# Substitutions in a minibinder against a Hymenobacter DUF6984 family protein

Target, a DUF6984 family protein from Hymenobacter: MSRPLTAKEHFLVTLLLTGTAYADQLLPCLSEQRVTEMGDGSMGSVQFYPPSVNAERRFGDAVAEVWLKDEDGMSVLVTLLVDQHGQLHELDVWKVDFSPTVNLQIPSCN

Starting minibinder: QKFEILENKMAEAKRELYKSRDYDKNRDKLYEDLIAILKIFKSGKFDEAIREAQEIIEDIKRELQ

Co-folded model of the target and the binder:
């Protein structure tokens, strides 16, 4: 079942898109995006649900990544992926010990 | 320091796997291999774990060619 981005996910995608060549095209569309949670052991990865019937969506590019920390101090690498058409594909959340993400620490502007 | 080196090697393996046209099929296998490497590291065999992570990186690069 697809759902909208959570506030935390929205912030992360905004952070990762900002300053990239994809920002102008993709930032205005974030509120309309829907995702499905991936079966990744509760690390937090989501796959973007495409708005059309394009059944052959594949990895195209890794747009940006950021190293963050989870609440338990473990490193988490968050990567934003686009498909072969330049549309949002996956927000990959990888905690380096493969344990579930407890509360991913998001940098803020203050 | 040794864990940071392993951490970076595992991230490098993930970045190489993104380039694979079989990414979705190979992601679970990569994660299983990385989990096994973490167990080696936790047993105190730091250099062995790092070497094995580098071998995974090279295996992925070979399959991309």
């Amino acid at each position: 079942m697809s759902r909208p981005l959570t506030a935390k996910e929205h912030f992360l995608v905004t952070l990762l898109l900002t300053g990239t060549a994809y920002a102008d095209q993709l930032l205005p569309c974030l509120s309309e995006q829907r995702v499905t949670e991936m079966g990744d052991g509760s690390m937090g990865s989501v796959q973007f649900y495409p708005p059309s019937v394009n059944a052959e969506r594949r990895f195209g590019d890794a747009v940006a990544e950021v190293w963050l920390k989870d609440e338990d101090g473990m490193s988490v690498l968050v990567t934003l992926l686009v498909d072969q058409h330049g549309q949002l594909h996956e927000l990959d959340v990888w905690k380096v010990d493969f344990s579930p993400t407890v509360n991913l620490q998001i940098p803020s502007c203050n | 320091q040794k864990f940071e080196i392993l951490e970076n090697k595992m991230a490098e393996a993930k970045r190489e796997l993104y380039k694979s046209r079989d990414y979705d099929k190979n992601r679970d296998k990569l994660y299983e291999d990385l989990i096994a490497i973490l167990k080696i590291f936790k047993s105190g065999k730091f250099d062995e774990a790092i070497r094995e992570a580098q071998e995974i990186i090279e295996d992925i690069k070979r399959e991309l060619q």

All structures and binding changes here were computed for each mutant, not measured.

## M to I at position 10, Y to Q at position 23

The starting design was the first baseline. Its M10, in helix 1, lay against target W94, and its Y23, in helix 2, grazed target E90 and D92. Predicted affinity fell, and both substitutions were dropped. I10 still met W94, and Q23 brushed target H89 and E90. Such small contact changes did not explain the loss.

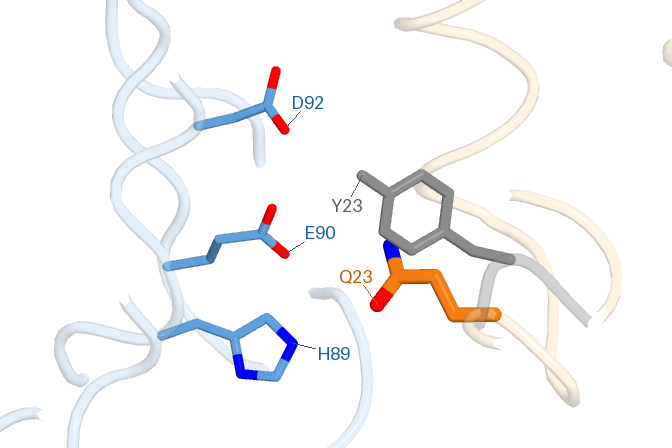
Y to Q at position 23 is shown near target H89, E90 and D92, with the old side chain gray, the new orange and target residues blue. The close-ups each come from a single predicted structure, whose polar contacts are dashed; some don't hold up in repeat predictions, and the text doesn't count them.

## Y to R at position 18

Binder Y18, in helix 1, rested on target F59, T79 and L81 and hydrogen-bonded to target D92. Predicted affinity rose, making this the baseline. R18 kept the packing and formed a salt bridge with D92, while binder D24 gained hydrogen bonds to target H89 and the F59 backbone. A long, positive side chain probably suited this greasy patch bordered by acid.

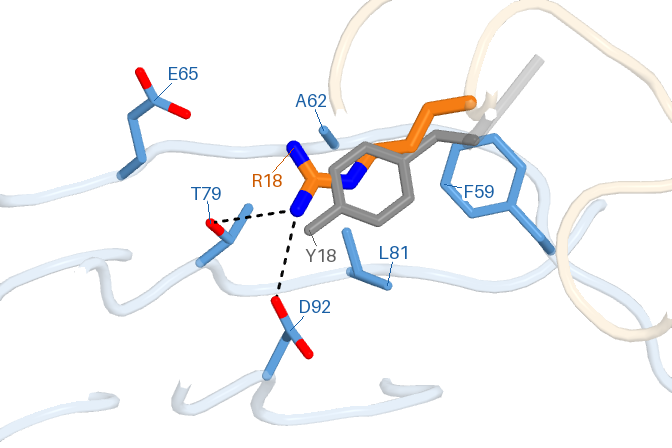
Y to R at position 18 appears with target F59, T79, L81 and D92.

## R to K at position 18, F to E at position 46

Binder R18 touched target F59, T79, L81 and D92; binder F46, in helix 3, had no lasting target contact. The pair brought a predicted gain and was carried forward. K18 packed against target A62, T79 and L81, E46 stayed clear, and binder Y23 settled onto target L81 and E90, hydrogen-bonding to the latter. The smaller lysine may have made room, though neither substitution was tested alone.

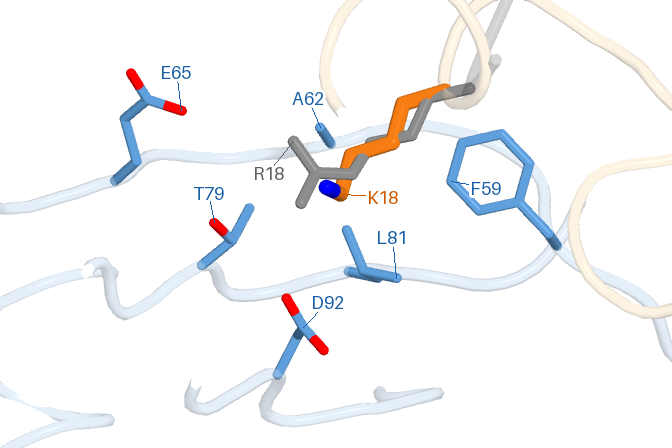
R to K at position 18 is drawn with target F59, A62, T79, L81 and D92.

## R to L at position 15

Binder R15, in helix 1, formed a salt bridge with target E65. A predicted loss followed, so the arginine stayed. L15 leaned on target F59 instead, and binder A11 and K18 left target W67 and T79, respectively. Losing the charge pair probably let the helix shift.

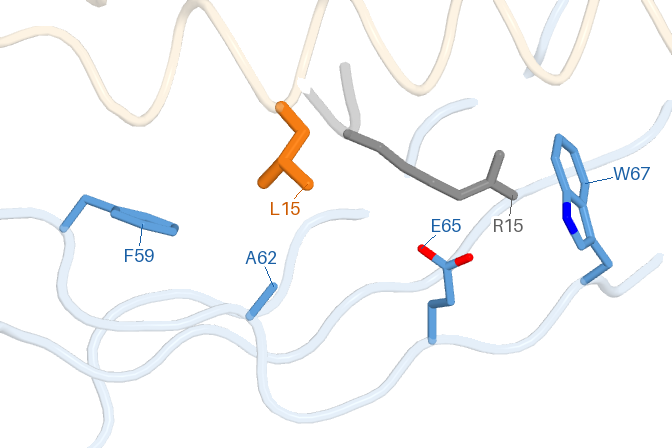
R to L at position 15 is shown beside target F59, E65 and W67.

## I to W at position 35

Binder I35, in helix 2, sat against target F98. Predicted affinity held level, and the baseline stood. W35 met the same ring, and binder Y31 picked up target W94. The site apparently tolerated bulk without rewarding it.

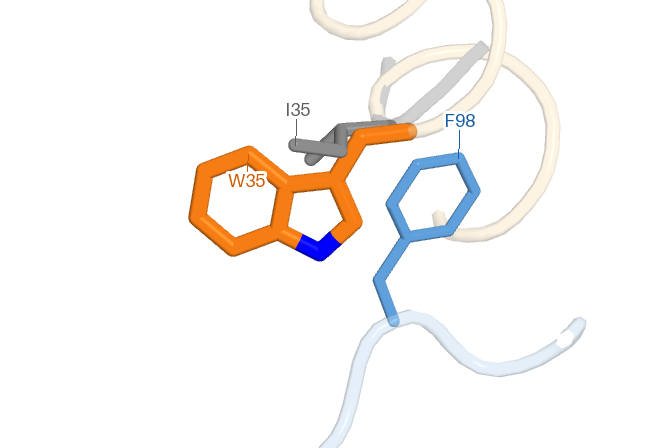
I to W at position 35 appears next to target F98.

## F to D at position 3, R to N at position 27

In helix 1, binder F3 touched target M74 and V96. In helix 2, binder R27 formed salt bridges with target D40, E90 and D92, hydrogen-bonded to S45 and packed against M38. Predicted affinity fell sharply, and the mutant was discarded. Neither new residue held onto the target. Leaving the acidic cluster without its arginine was a plausible cause, although the paired substitutions prevented a firm assignment.

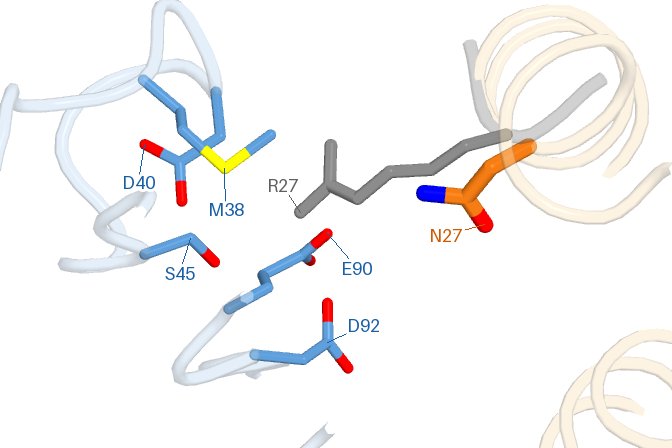
R to N at position 27 is drawn with target M38, D40, S45, E90 and D92.

## M to Q at position 10, R to H at position 27

Binder M10 lay on target W94, and binder R27 engaged the acidic cluster. The predicted loss was large, leaving the baseline in place. Q10 kept W94, but H27 made no stable contact, and binder Y23 came off target F59 and L81. Histidine, shorter and mostly uncharged, probably could not replace arginine, though Q10 may have contributed.

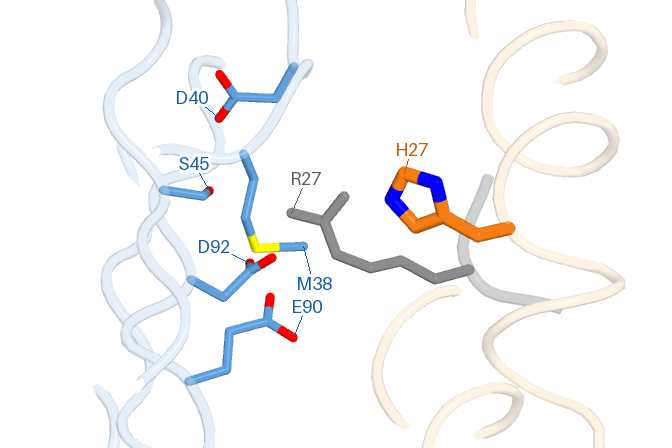
R to H at position 27 is shown with target M38, D40, E90 and D92.

## K to R at position 14

Binder K14, in helix 1, paired with target D92 and lay against target W94. Predicted affinity rose, and R14 joined the baseline. It kept both interactions, and binder K18 added packing against D92, while binder Y31 lost a hydrogen bond there. Arginine's flat end may have fitted the tryptophan better, but the contacts gave no clear explanation.

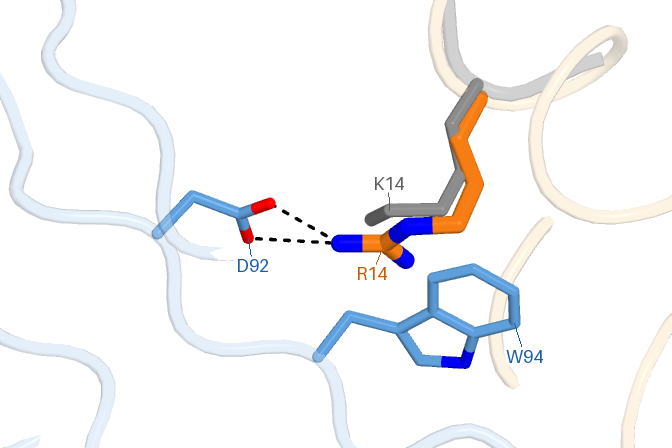
K to R at position 14 appears with target D92 and W94.

## D to A at position 24

Binder D24, in helix 2, touched target F59 and hydrogen-bonded to its backbone and to target H89. The result was a steep predicted loss, so D24 was retained. A24 had no lasting contact, and helix 1 slipped from some of its contacts with target A62, T79 and W94. The hydrogen bonds, which alanine's side chain could not make, had probably fixed the binder's orientation.

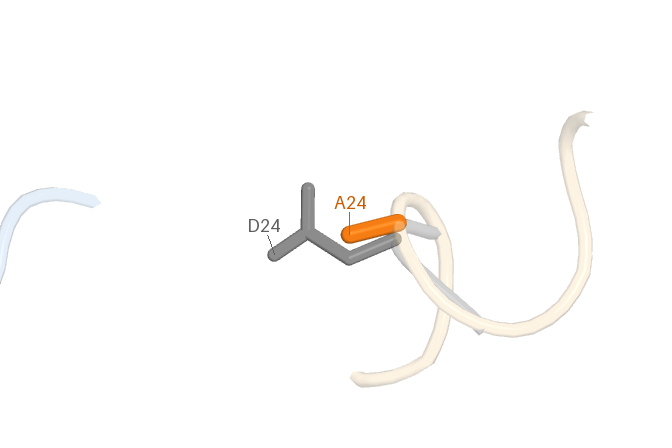
D to A at position 24 is shown with the old binder overlaid on the new pose and no target residue near enough to draw.

## I to Y at position 35

Binder I35 again started against target F98. Predicted affinity was essentially unchanged, and isoleucine stayed. Y35 kept that contact, and binder L38 also reached F98. Like tryptophan, tyrosine seemed to offer nothing beyond the existing hydrophobic contact.

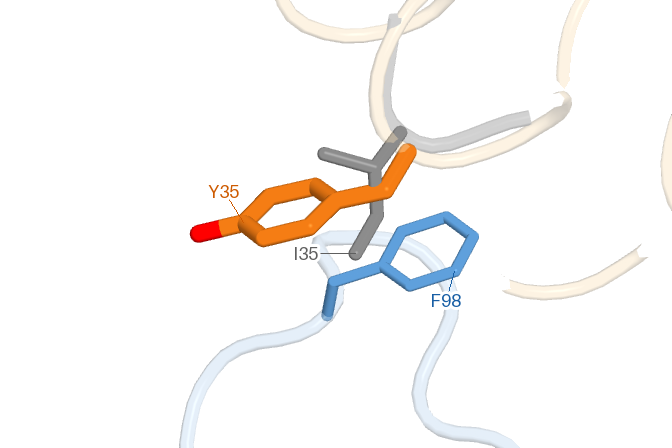
I to Y at position 35 is drawn beside target F98.

## K to E at position 18

Binder K18 packed against target A62, T79 and L81 and formed a salt bridge with target D92. Predicted affinity fell, and the substitution was rejected. E18 kept only A62 and sat close to the like-charged target E65. Repulsion and lost packing were the likely costs.

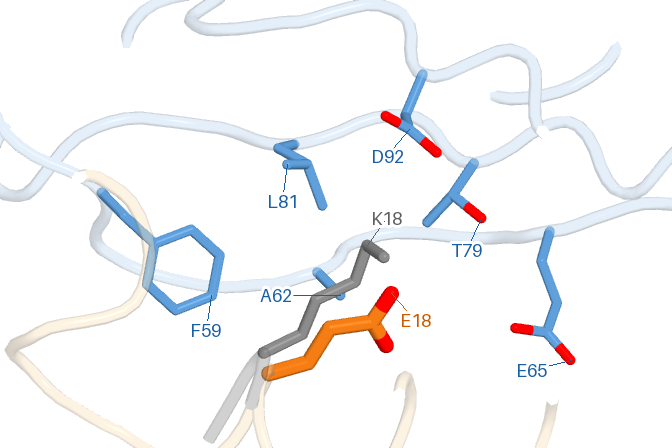
K to E at position 18 appears among target A62, E65, T79, L81 and D92.

## M to L at position 10, Y to F at position 31

Binder M10 touched target W94 and F98, and binder Y31, in helix 2, touched target D40, M43 and F98. This mutant showed a predicted loss and was set aside. F31 kept all of those partners, whereas L10 held only W94. Branched leucine may have lacked methionine's reach, but the two effects could not be separated.

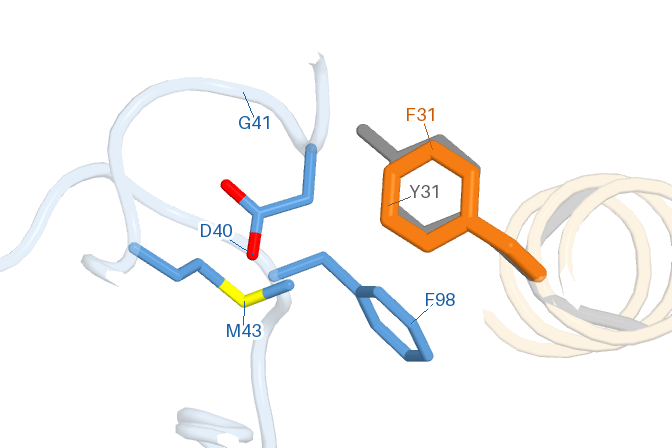
Y to F at position 31 is shown with target D40, M43 and F98.

## Y to L at position 23, R to Q at position 27

Binder Y23 rested on target F59 and L81 and hydrogen-bonded to target E90, while binder R27 bridged the acidic cluster. Predicted affinity fell; neither substitution was kept. Both new side chains lost hold of the target, and binder K18 moved from target A62 and T79 toward E90. Removing both polar partners of E90 probably unsettled the pose.

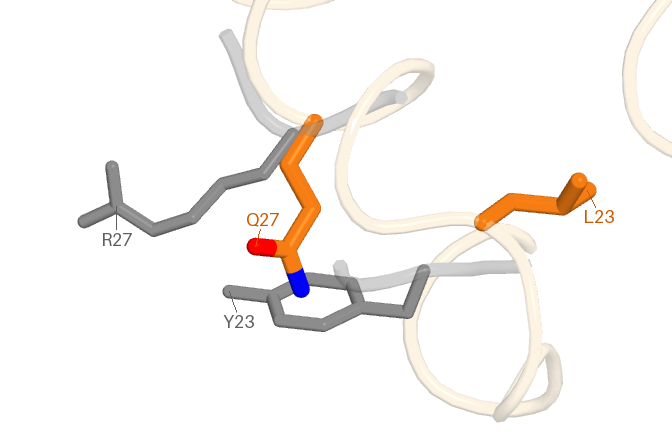
Y to L at position 23 and R to Q at position 27 appear with the old binder overlaid on the new pose and no target residue within drawing range.

## F to V at position 3, Y to D at position 31

Binder F3 now touched only target V96, and binder Y31 met target D40, M43 and F98. A predicted gain made this mutant the baseline. V3 had no stable contact, and D31 kept only F98. Binder R15 added packing against target E65, while binder R27 lost its bridge to D40. The mostly reduced contacts did not account for the gain, but suggested that neither aromatic ring was essential.

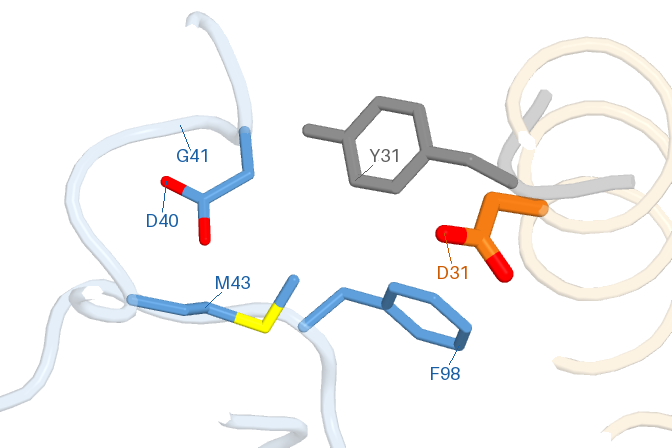
Y to D at position 31 is drawn with target D40, M43 and F98.

## E to A at position 7

Binder E7, in helix 1, packed against target V96. There was no appreciable change in predicted affinity, so E7 remained. A7 still reached V96, suggesting that the contact needed little beyond the base of the side chain.

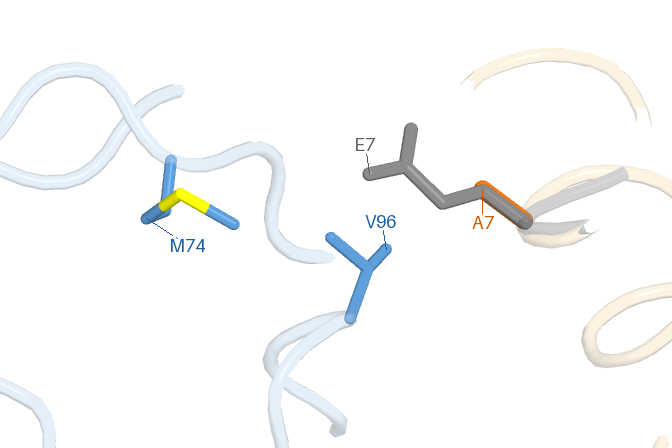
E to A at position 7 is shown near target M74 and V96.

## K to R at position 18, R to E at position 27

Binder K18 touched target A62, T79, L81 and D92; binder R27 touched target M38 and formed salt bridges with E90 and D92. Predicted affinity fell heavily, and the baseline stood. R18 kept a bridge to D92, but E27 disengaged, and binder Y23 lost target F59, L81 and its hydrogen bond to E90. Since R18 had been accommodated earlier, placing an acid opposite acids at position 27 was the likelier cause.

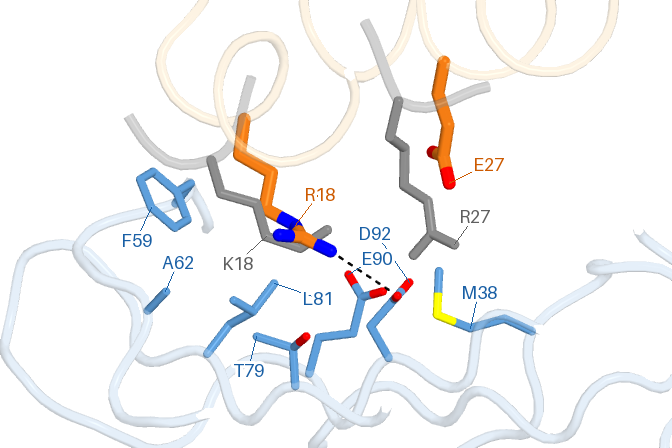
K to R at position 18 and R to E at position 27 appear with target M38, F59, L81, E90 and D92.

## R to L at position 14, K to N at position 45

Binder R14 paired with target D92 and lay on target W94; binder K45, in a loop, had no lasting target contact. Predicted affinity stayed about the same, and neither substitution was adopted. L14 kept W94 without the salt bridge, and N45 stayed clear. Packing on the tryptophan may have been enough here.

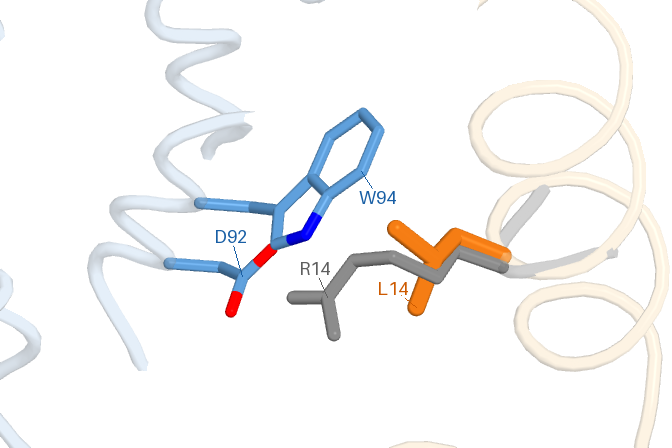
R to L at position 14 is drawn with target D92 and W94.

## R to M at position 27

Binder R27 lay against target M38 and bridged target E90 and D92. This single substitution gave a large predicted loss and was dropped. M27 found no stable partner, and binder K18 and Y23 lost part of their packing. Methionine offered length without charge, so the salt bridges were probably what mattered, consistent with every other replacement here.

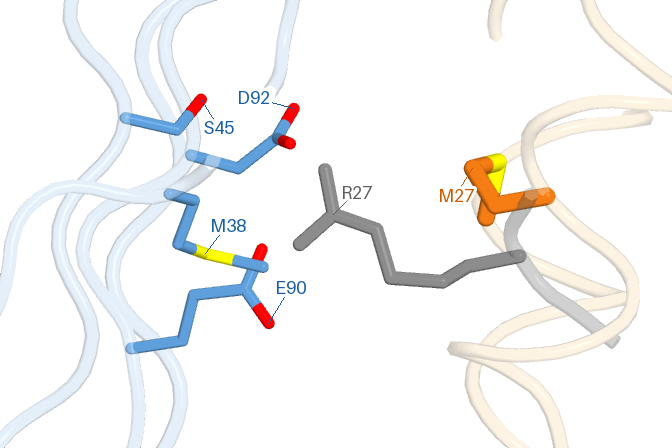
R to M at position 27 is shown with target M38, S45, E90 and D92.

## R to L at position 14

Binder R14 again began against target D92 and W94. Predicted affinity held steady, and the baseline was kept. L14 retained W94, while binder Y23 lost target E90 and binder R27 lost target M38. The salt bridge at position 14 thus seemed dispensable, perhaps because binder K18 and R27 also served D92. The match with the earlier double mutant suggested that N45 had been neutral.

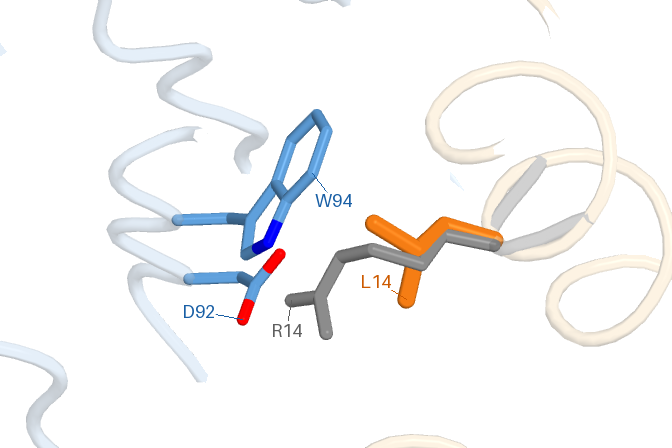
R to L at position 14 appears beside target D92 and W94.

## The final design

The best design carried F to V at position 3, K to R at position 14, Y to K at position 18, Y to D at position 31 and F to E at position 46. Its predicted affinity was far above that of the start, and its interface was modelled with confidence.

Final minibinder: QKVEILENKMAEARRELKKSRDYDKNRDKLDEDLIAILKIFKSGKEDEAIREAQEIIEDIKRELQ

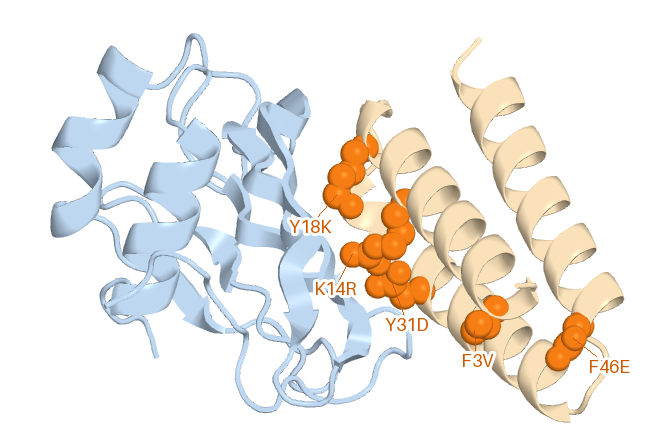
The final complex is shown with the target pale blue, the binder pale orange and the side chains that differ from the start as orange spheres.

## What the predictions favored against this target

The predictions favored positive charge facing the target's acids. Binder R27, bridging target E90 and D92, was the clearest case: every mutant that replaced it lost predicted affinity. Position 18 suited lysine or arginine, able to pack against target L81 and its neighbors while reaching D92, and position 15 suited arginine opposite target E65. Binder D24 was the important acid, hydrogen-bonding to target H89 and the F59 backbone.

They also favored keeping target W94 and F98 covered. At binder position 14, arginine was preferred to lysine, yet leucine did about as well as arginine. Binder M10 on target W94 and binder Y23 on target F59, L81 and E90 looked worth keeping, though both were changed only in pairs. Binder positions 7 and 35 were tolerant, and positions 3 and 31 did not need aromatic rings.

The changes to avoid were uncharged or acidic residues at binder position 27, an acid at 18, and removal of the hydrogen bonds at 24 or the salt bridge at 15. Larger rings against target F98 at position 35 brought no predicted gain.